Client: Which surface of the target does this nanobody cover?

Consultant: The target is the bacterial ferric uptake regulation protein. The nanobody lies across a largely hydrophobic strand and the loop after it, and reaches a more polar loop and a helix near the N-terminus.

Client: Here is the target sequence: MKRRLSEKNAAARLIRAGLDATSHRVRVLMAAANTESPRSAPEILTAVGGSGEINRVTVYRILDLLVERRILNRLDLGEKSQRFCLRDQESTPEHAHLHCIHCDRYLCLAALPVDRAALDGLDLAVKHVDIRLEGVCPECRPEK

And the starting binder: EVQLVESGGGLVQAGGSLRLSCVASGITSSSGNLAWYRQPPGNERDWVATIFGKYIYYADSVKGRFTVSRDNAKNTLYLQMNSLEPEDTATYYCWDFFLYIWGQGTLVTVSS

Predicted complex (target, then binder):
């Protein structure tokens, strides 16, 4: 069963992040979250309904806000169009994605650990870690 | 095909313990890289723990109380839950995130 973010839970996410749970923010968050794979901004715009009720500029601004407040992840590693997915509620330091080299899809993976002792041994102020796996997704793997 | 089946859920009093199991059918195809999630009633699904290779990682809310272990001979992942609280009431799911397969879930209810 896929994770689905209800309107109530989307509003709660926004409030916990110190944001007003406006109708536009809730709808954009749900469109970004309620999918099997990360959506691009144009795909999210389509999913919130292209009625003109939420214009393109507003959708993009909300997406930027949701990334800034760590509600969404922005996937921009080697991809021309950015994609978005929902972060786990628990504080997870590392986010991982599989890029399928056959169908070009991105799949969100569970939080993965990074060797913090190795990172602490670097004389660097590490701000962010992204983990990208290149491989073949289950749908593109042949049946044995 | 591969399926994940959780078991071991039930009703327990606060302060009690339960051990959940996640068994992969089609034993040779489990990736061994699994996560536990839980969904409290009326709430979204939350991350609990991940096992990836030799690394085991826990959510802050369960650290120190929950322990993941693996029995490779039985192709089974366990979640030992100690010092249970009413807030731990949820349906618990295991997820093979390399195969992208979820189990059906097992309900844990913690009463006062």
């Amino acid at each position: 069963m896929k994770r689905r973010l209800s309107e109530k839970n989307a509003a709660a996410r926004l409030i916990r992040a110190g944001l007003d749970a406006t109708s536009h923010r809730v709808r954009v968050l749900m469109a970004a979250a309620n999918t099997e794979s990360p959506r691009s901004a144009p795909e999210i715009l389509t999913a919130v309904g292209g009625s003109g009720e939420i214009n393109r500029v507003t959708v993009y601004r909300i997406l930027d806000l949701l990334v800034e407040r760590r509600i969404l992840n922005r996937l921009d590693l080697g991809e021309k169009s950015q994609r978005f997915c929902l972060r786990d509620q628990e504080s997870t330091p590392e986010h991982a994605h599989l890029h399928c080299i056959h169908c070009d899809r991105y799949l969100c993976l569970a939080a993965l650990p990074v060797d913090r002792a190795a990172l602490d041994g670097l004389d660097l102020a590490v701000k962010h870690v992204d983990i990208r796996l290149e491989g073949v997704c289950p749908e593109c793997r042949p049946e044995k | 095909e591969v399926q994940l089946v959780e078991s071991g859920g039930g009703l327990v009093q606060a302060g009690g313990s339960l051990r959940l199991s996640c068994v992969a059918s089609g034993i040779t195809s489990s990736s061994g890289n699994l996560a536990w999630y839980r969904q409290p009633p009326g709430n979204e699904r939350d991350w609990v723990a991940t096992i990836f290779g030799k690394y085991i990682y826990y959510a802050d809310s369960v650290k120190g109380r929950f322990t993941v272990s693996r029995d490779n001979a039985k192709n089974t992942l366990y979640l030992q839950m100690n010092s249970l609280e009413p807030e731990d009431t949820a349906t618990y799911y295991c997820w093979d995130f390399f195969l992208y397969i979820w189990g059906q879930g097992t309900l844990v209810t913690v009463s006062s």

How should I read the results?

Consultant: All structures and outcomes here are computed, and none is measured. Numbering is sequential along each chain, with no antibody scheme. Each design is compared with the template, meaning the best design so far.

Client: Describe the binding consequence of Y57K, A59P and F97Y.

Consultant: A predicted decline. In the template, binder Y57 rests on target P93 and P113, A59 on target E90, and F97 on target L109, A110 and L112. The variant cannot be placed reliably, so the cause is unclear. The starting design remains the template.

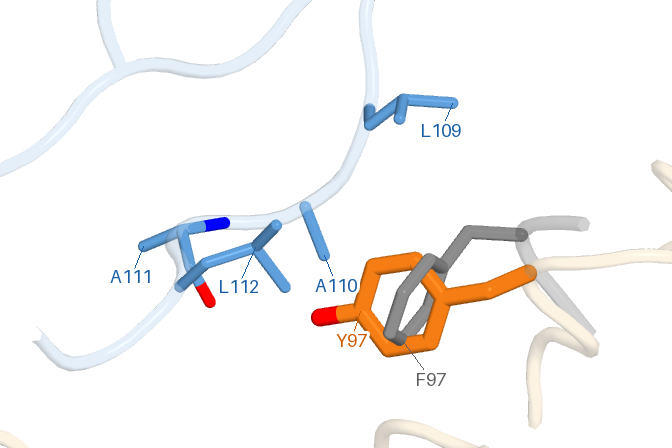
F97Y overlaid on the earlier pose near target L109, A110 and L112, with the old side chain gray, the new one orange and target residues blue. These views use one predicted model apiece and draw its polar contacts as dashes; the discussion ignores those that don't recur across predictions.

Client: Briefly: N33Y with F97V, and binding?

Consultant: They are predicted to improve it. In CDR1, N33 has no stable contact, whereas Y33 lies against target L109, A110 and L112 and hydrogen-bonds to the A110 backbone. In CDR3, the smaller V97 keeps only target L109. The tyrosine may take over surface that phenylalanine vacates, though neither mutation is isolated. Both enter the template.

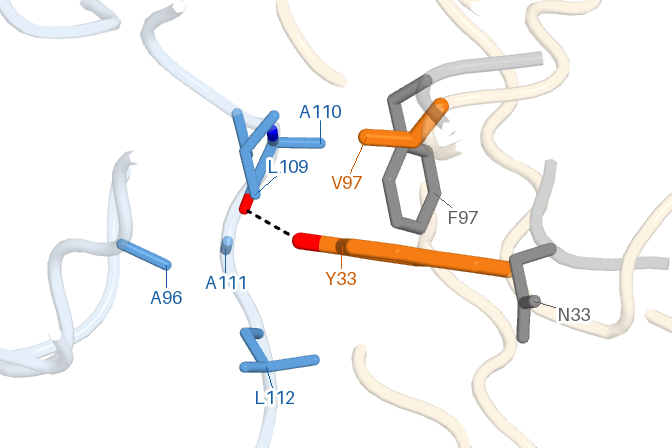
N33Y and F97V beside target L109, A110 and L112.

Client: Are Y55F, I56T and L99N a gain-of-affinity combination?

Consultant: Yes, predicted affinity improves greatly. In CDR2, position 55 lets go of target P113 and position 56 still makes no lasting contact. In CDR3, N99 only grazes target P138 and R141. Elsewhere, binder Y33 trades target L112 for L133, and framework Y37 leaves target D88 to meet A110 and hydrogen-bond to the A111 backbone. That seating may explain more than the mutated side chains do. All three carry forward.

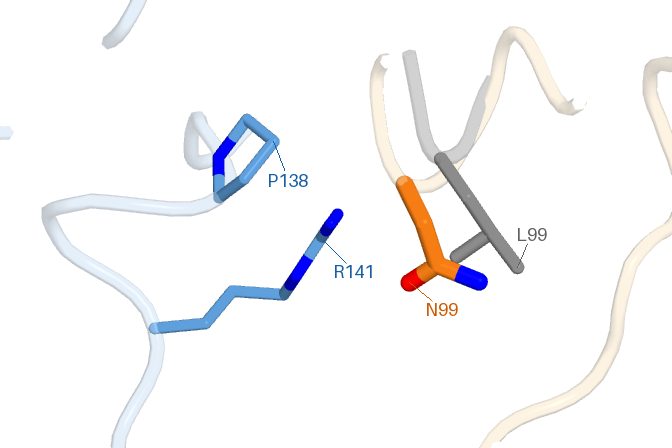
L99N near target P138 and R141.

Client: Sum up what V97Q does to binding.

Consultant: A large predicted decline. Glutamine still touches target L109, but binder Y33 and Y37 lose their packing against target A110. A longer, polar side chain probably suits this hydrophobic spot poorly. V97 stays.

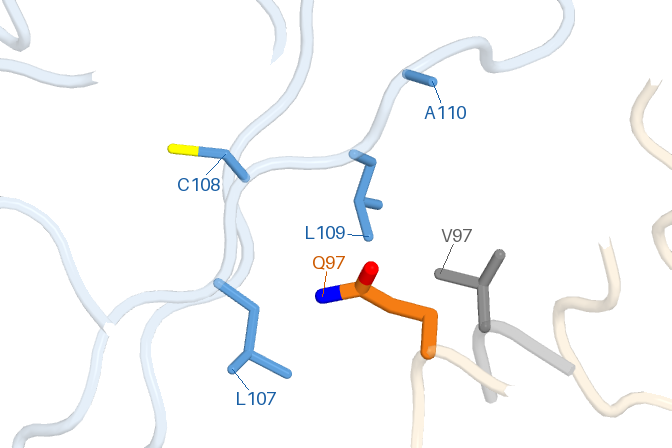
V97Q beside target L107, L109 and A110.

Client: In short: Y33T, W95Y and N99D, and binding?

Consultant: They are expected to impair it severely. The template's Y33 and W95 both cover target L109 and A110. Smaller side chains could leave that patch exposed, but there is no dependable pose to confirm it. None is kept.

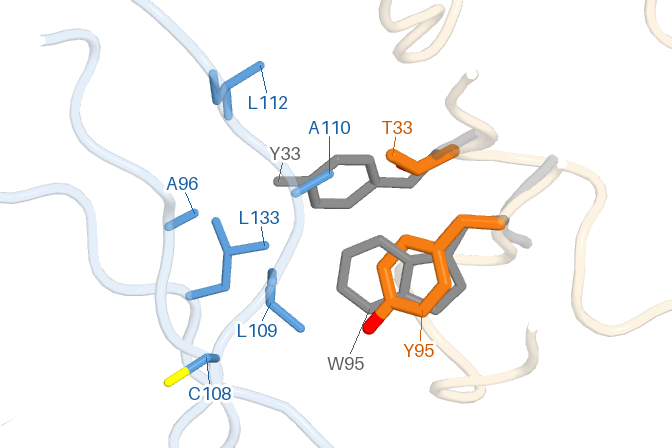
Y33T and W95Y overlaid on the earlier pose near target L109, A110 and L133.

Client: Do Y57W, F98E and N99V raise affinity?

Consultant: No, they sharply reduce predicted affinity. In the template, binder Y57 sits on target L112 and P113, and binder F98 against target R141. Glutamate might seem a natural partner for arginine, but the variant's placement is too uncertain to judge any one mutation. The template stands.

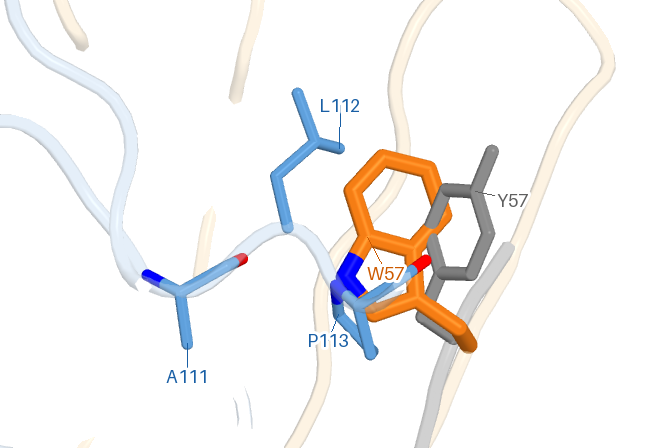
Y57W overlaid on the earlier pose near target A111, L112 and P113.

Client: Give the binding consequence of Y33F, L34Y and N99R.

Consultant: A steep computed decline. F33 touches target L109 and L112 but lacks the hydroxyl, and the hydrogen bond to target A110 disappears. Binder position 34 stays out of steady contact. R99 gains a salt bridge to target E139, apparently too little compensation. All are dropped.

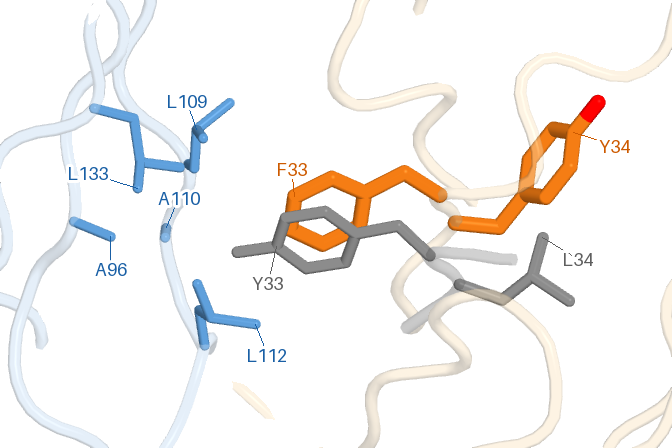
Y33F and L34Y with target L109, A110, L112 and L133.

Client: Briefly: Y100F and binding?

Consultant: It is predicted to impair it. Y100 in CDR3 contacts target E36, L107 and L109 and hydrogen-bonds to the target's C108 backbone. Phenylalanine keeps both leucines and adds target L98 and P138, but loses E36 and the bond. The hydroxyl seems worth more than the new packing, and Y100 stays.

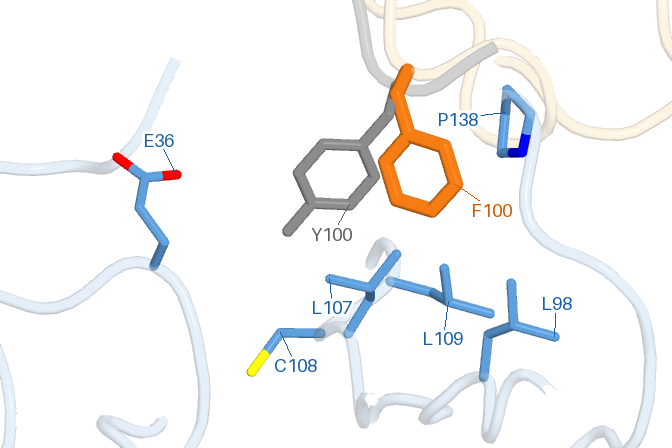
Y100F among target E36, L98, L107, C108 and L109.

Client: Is W95L with F98Y and N99K a gain in affinity?

Consultant: No, modelled affinity falls a long way. Within CDR3, L95 loses tryptophan's hold on target L109 and A110, Y98 lies on target P138 instead of R141, and K99 only brushes target R105. The binder shifts, perhaps for want of the broad indole ring. The template is unchanged.

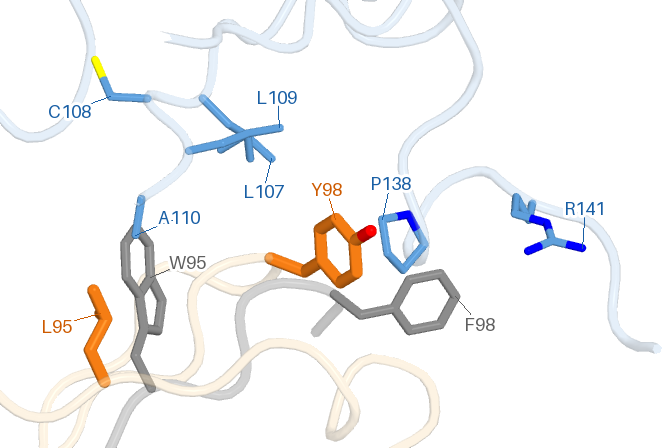
F98Y and W95L with target L109, A110, P138 and R141.

Client: Describe in a phrase how Y33S with N99K affects binding.

Consultant: A large predicted decline. Serine keeps none of tyrosine's contacts with target L109, A110 and L133, lysine hardly reaches target E139, and the pose moves. The lost ring is a likely cause, though it is not isolated. Neither is kept.

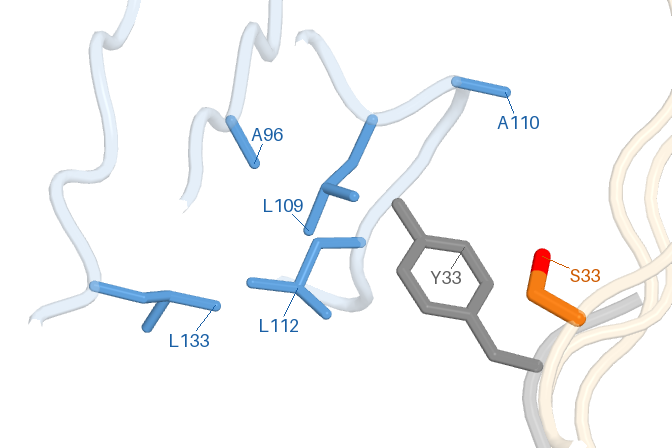
Y33S near target L109, A110 and L133.

Client: Quickly: F52I, Y57F and Y100K, and binding?

Consultant: They are computed to impair it badly. I52 still meets target L112, while F57 keeps only target P113. K100 loses the bond to target C108 and puts its positive charge near target R105, where repulsion is plausible. The template holds.

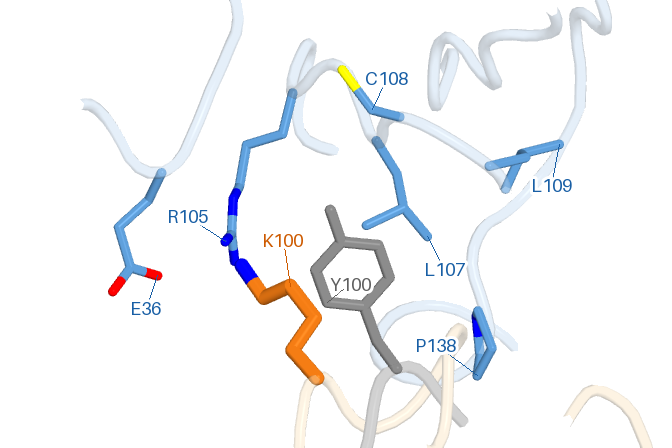
Y100K near target R105, L107 and C108.

Client: Do F52V, F98L and N99K increase affinity?

Consultant: No, they reduce predicted affinity. V52 only skims target L112, which phenylalanine covers. Binder L98 lies on target P138 rather than R141, and K99 has no steady partner. Binder Y37 also loses its bond to target A111. Looser packing may be responsible, and none carries forward.

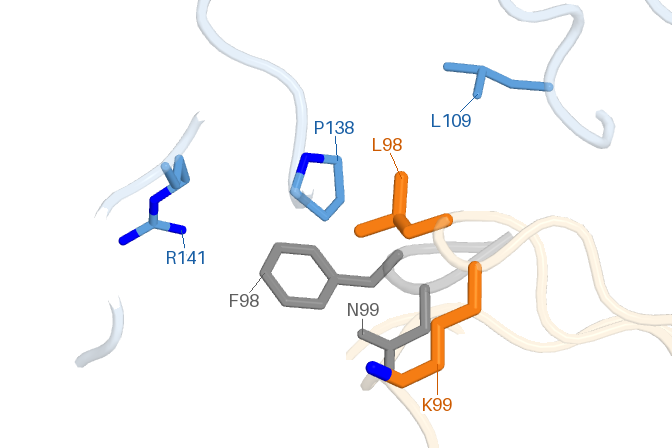
F98L and N99K with target L109, P138 and R141.

Client: Sum up the binding consequence of T28D.

Consultant: A predicted improvement. Neither threonine nor aspartate at this CDR1 position touches the target consistently, so the contacts do not explain it. D28 joins the template.

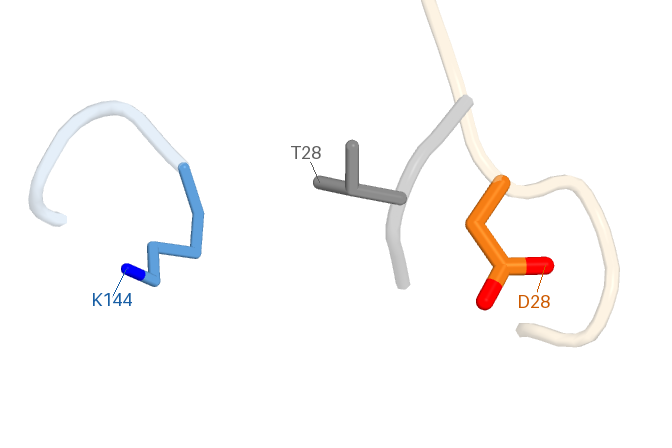
T28D with target K144.

Client: Briefly: F98L alone, and binding?

Consultant: Essentially no predicted effect. Packing against target R141 goes, but the backbone hydrogen bond to it survives, suggesting the ring is dispensable. The template keeps F98.

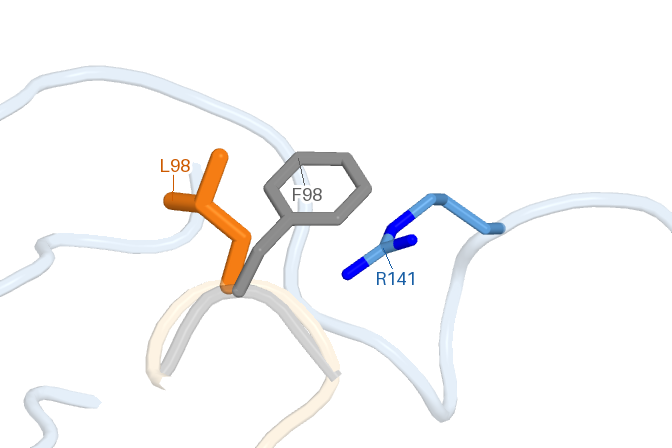
F98L beside target R141.

Client: Is F55A with F98L a gain-of-affinity pair?

Consultant: No, expected affinity is about unchanged. Binder position 55 has no stable contact either way, so shrinking it probably costs little, and binder L98 again keeps the backbone bond to target R141. Neither is adopted.

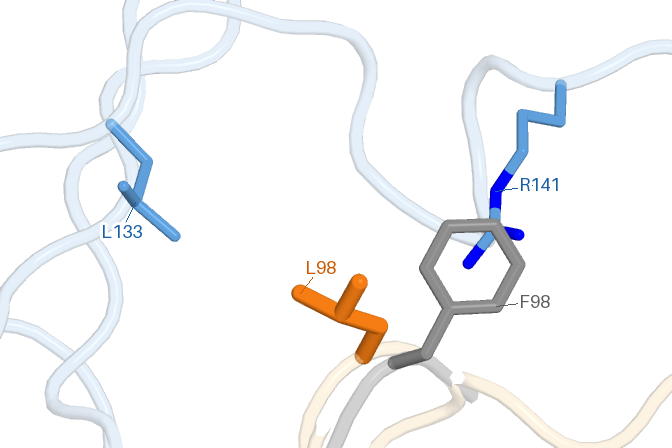
F98L with target L133 and R141.

Client: What does Y100Q do to binding?

Consultant: A large modelled decline. Glutamine retains target L107 but loses E36, L109 and the bond to C108, and the binder slides. Since phenylalanine costs less here, ring and hydroxyl both appear to contribute. Y100 remains.

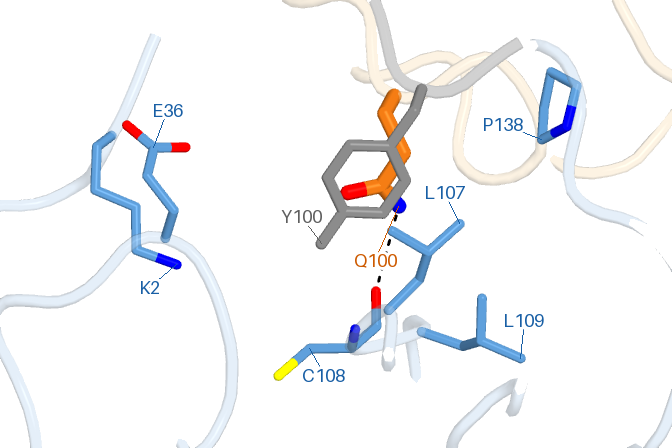
Y100Q among target E36, L107, C108 and L109.

Client: In short: F52L with F98L, and binding?

Consultant: They are predicted to impair it. L52 still touches target L112, but binder positions 98 and 99 lose their hydrogen bonds to target R141. Because F98L alone is neutral, suspicion falls on F52L or the pairing. The template stays.

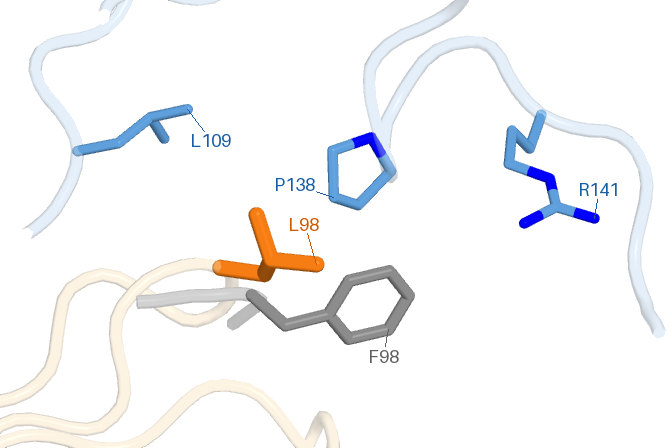
F98L near target L109, P138 and R141.

Client: Does A35L with F98Y gain affinity?

Consultant: No, predicted affinity drops greatly. In the template, A35 of CDR1 just reaches target A110, and F98 lies against target R141. Leucine might crowd the strand, but without a trustworthy pose that is conjecture. Neither is kept.

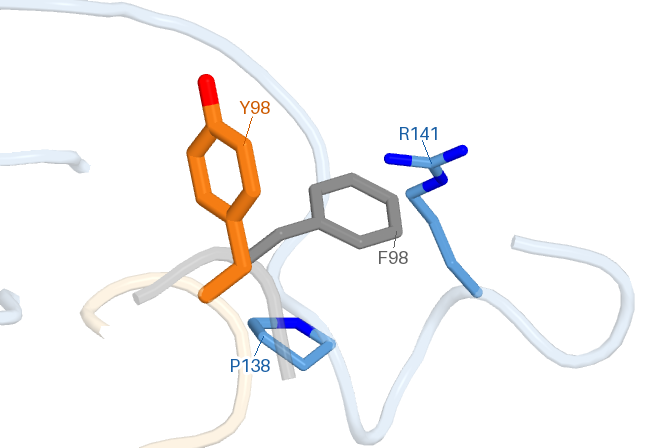
F98Y overlaid on the earlier pose near target P138 and R141.

Client: Which design is best overall?

Consultant: The one carrying T28D, N33Y, Y55F, I56T, F97V and L99N. It is predicted to bind far better than the start, with moderate confidence in the interface.

Its sequence is: EVQLVESGGGLVQAGGSLRLSCVASGIDSSSGYLAWYRQPPGNERDWVATIFGKFTYYADSVKGRFTVSRDNAKNTLYLQMNSLEPEDTATYYCWDVFNYIWGQGTLVTVSS

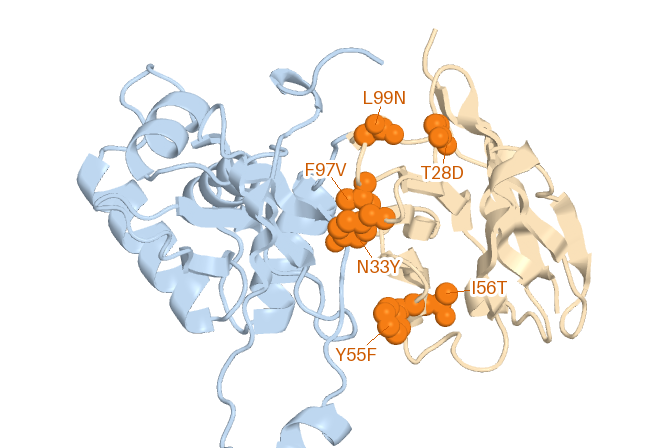
The final complex, with the target pale blue, the binder pale orange and side chains that differ from the start as orange spheres.

Client: So what does this target want from a binder?

Consultant: The predictions favor hydrophobic cover from target L107 to P113, combined with hydrogen bonds to that stretch's backbone. Tyrosine does both jobs: binder Y100, Y33 and Y37 bond to target C108, A110 and A111 respectively. Binder W95 and a compact, nonpolar V97 cover target L109, while the aromatic F52 and Y57 cover target L112.

At the edges, framework E44 forms salt bridges with target R13 and R16, though no mutation tests it, and binder N99 hydrogen-bonds to target R141. Aspartate is favored at binder position 28 for no evident reason, while 55 tolerates alanine and 98 tolerates leucine.

The predictions argue against glutamine at binder position 97 and against removing the ring or hydroxyl of Y100. Less firmly, because those mutations come in groups, they also disfavor replacing Y33 or Y57, shrinking W95 or F52, and enlarging A35.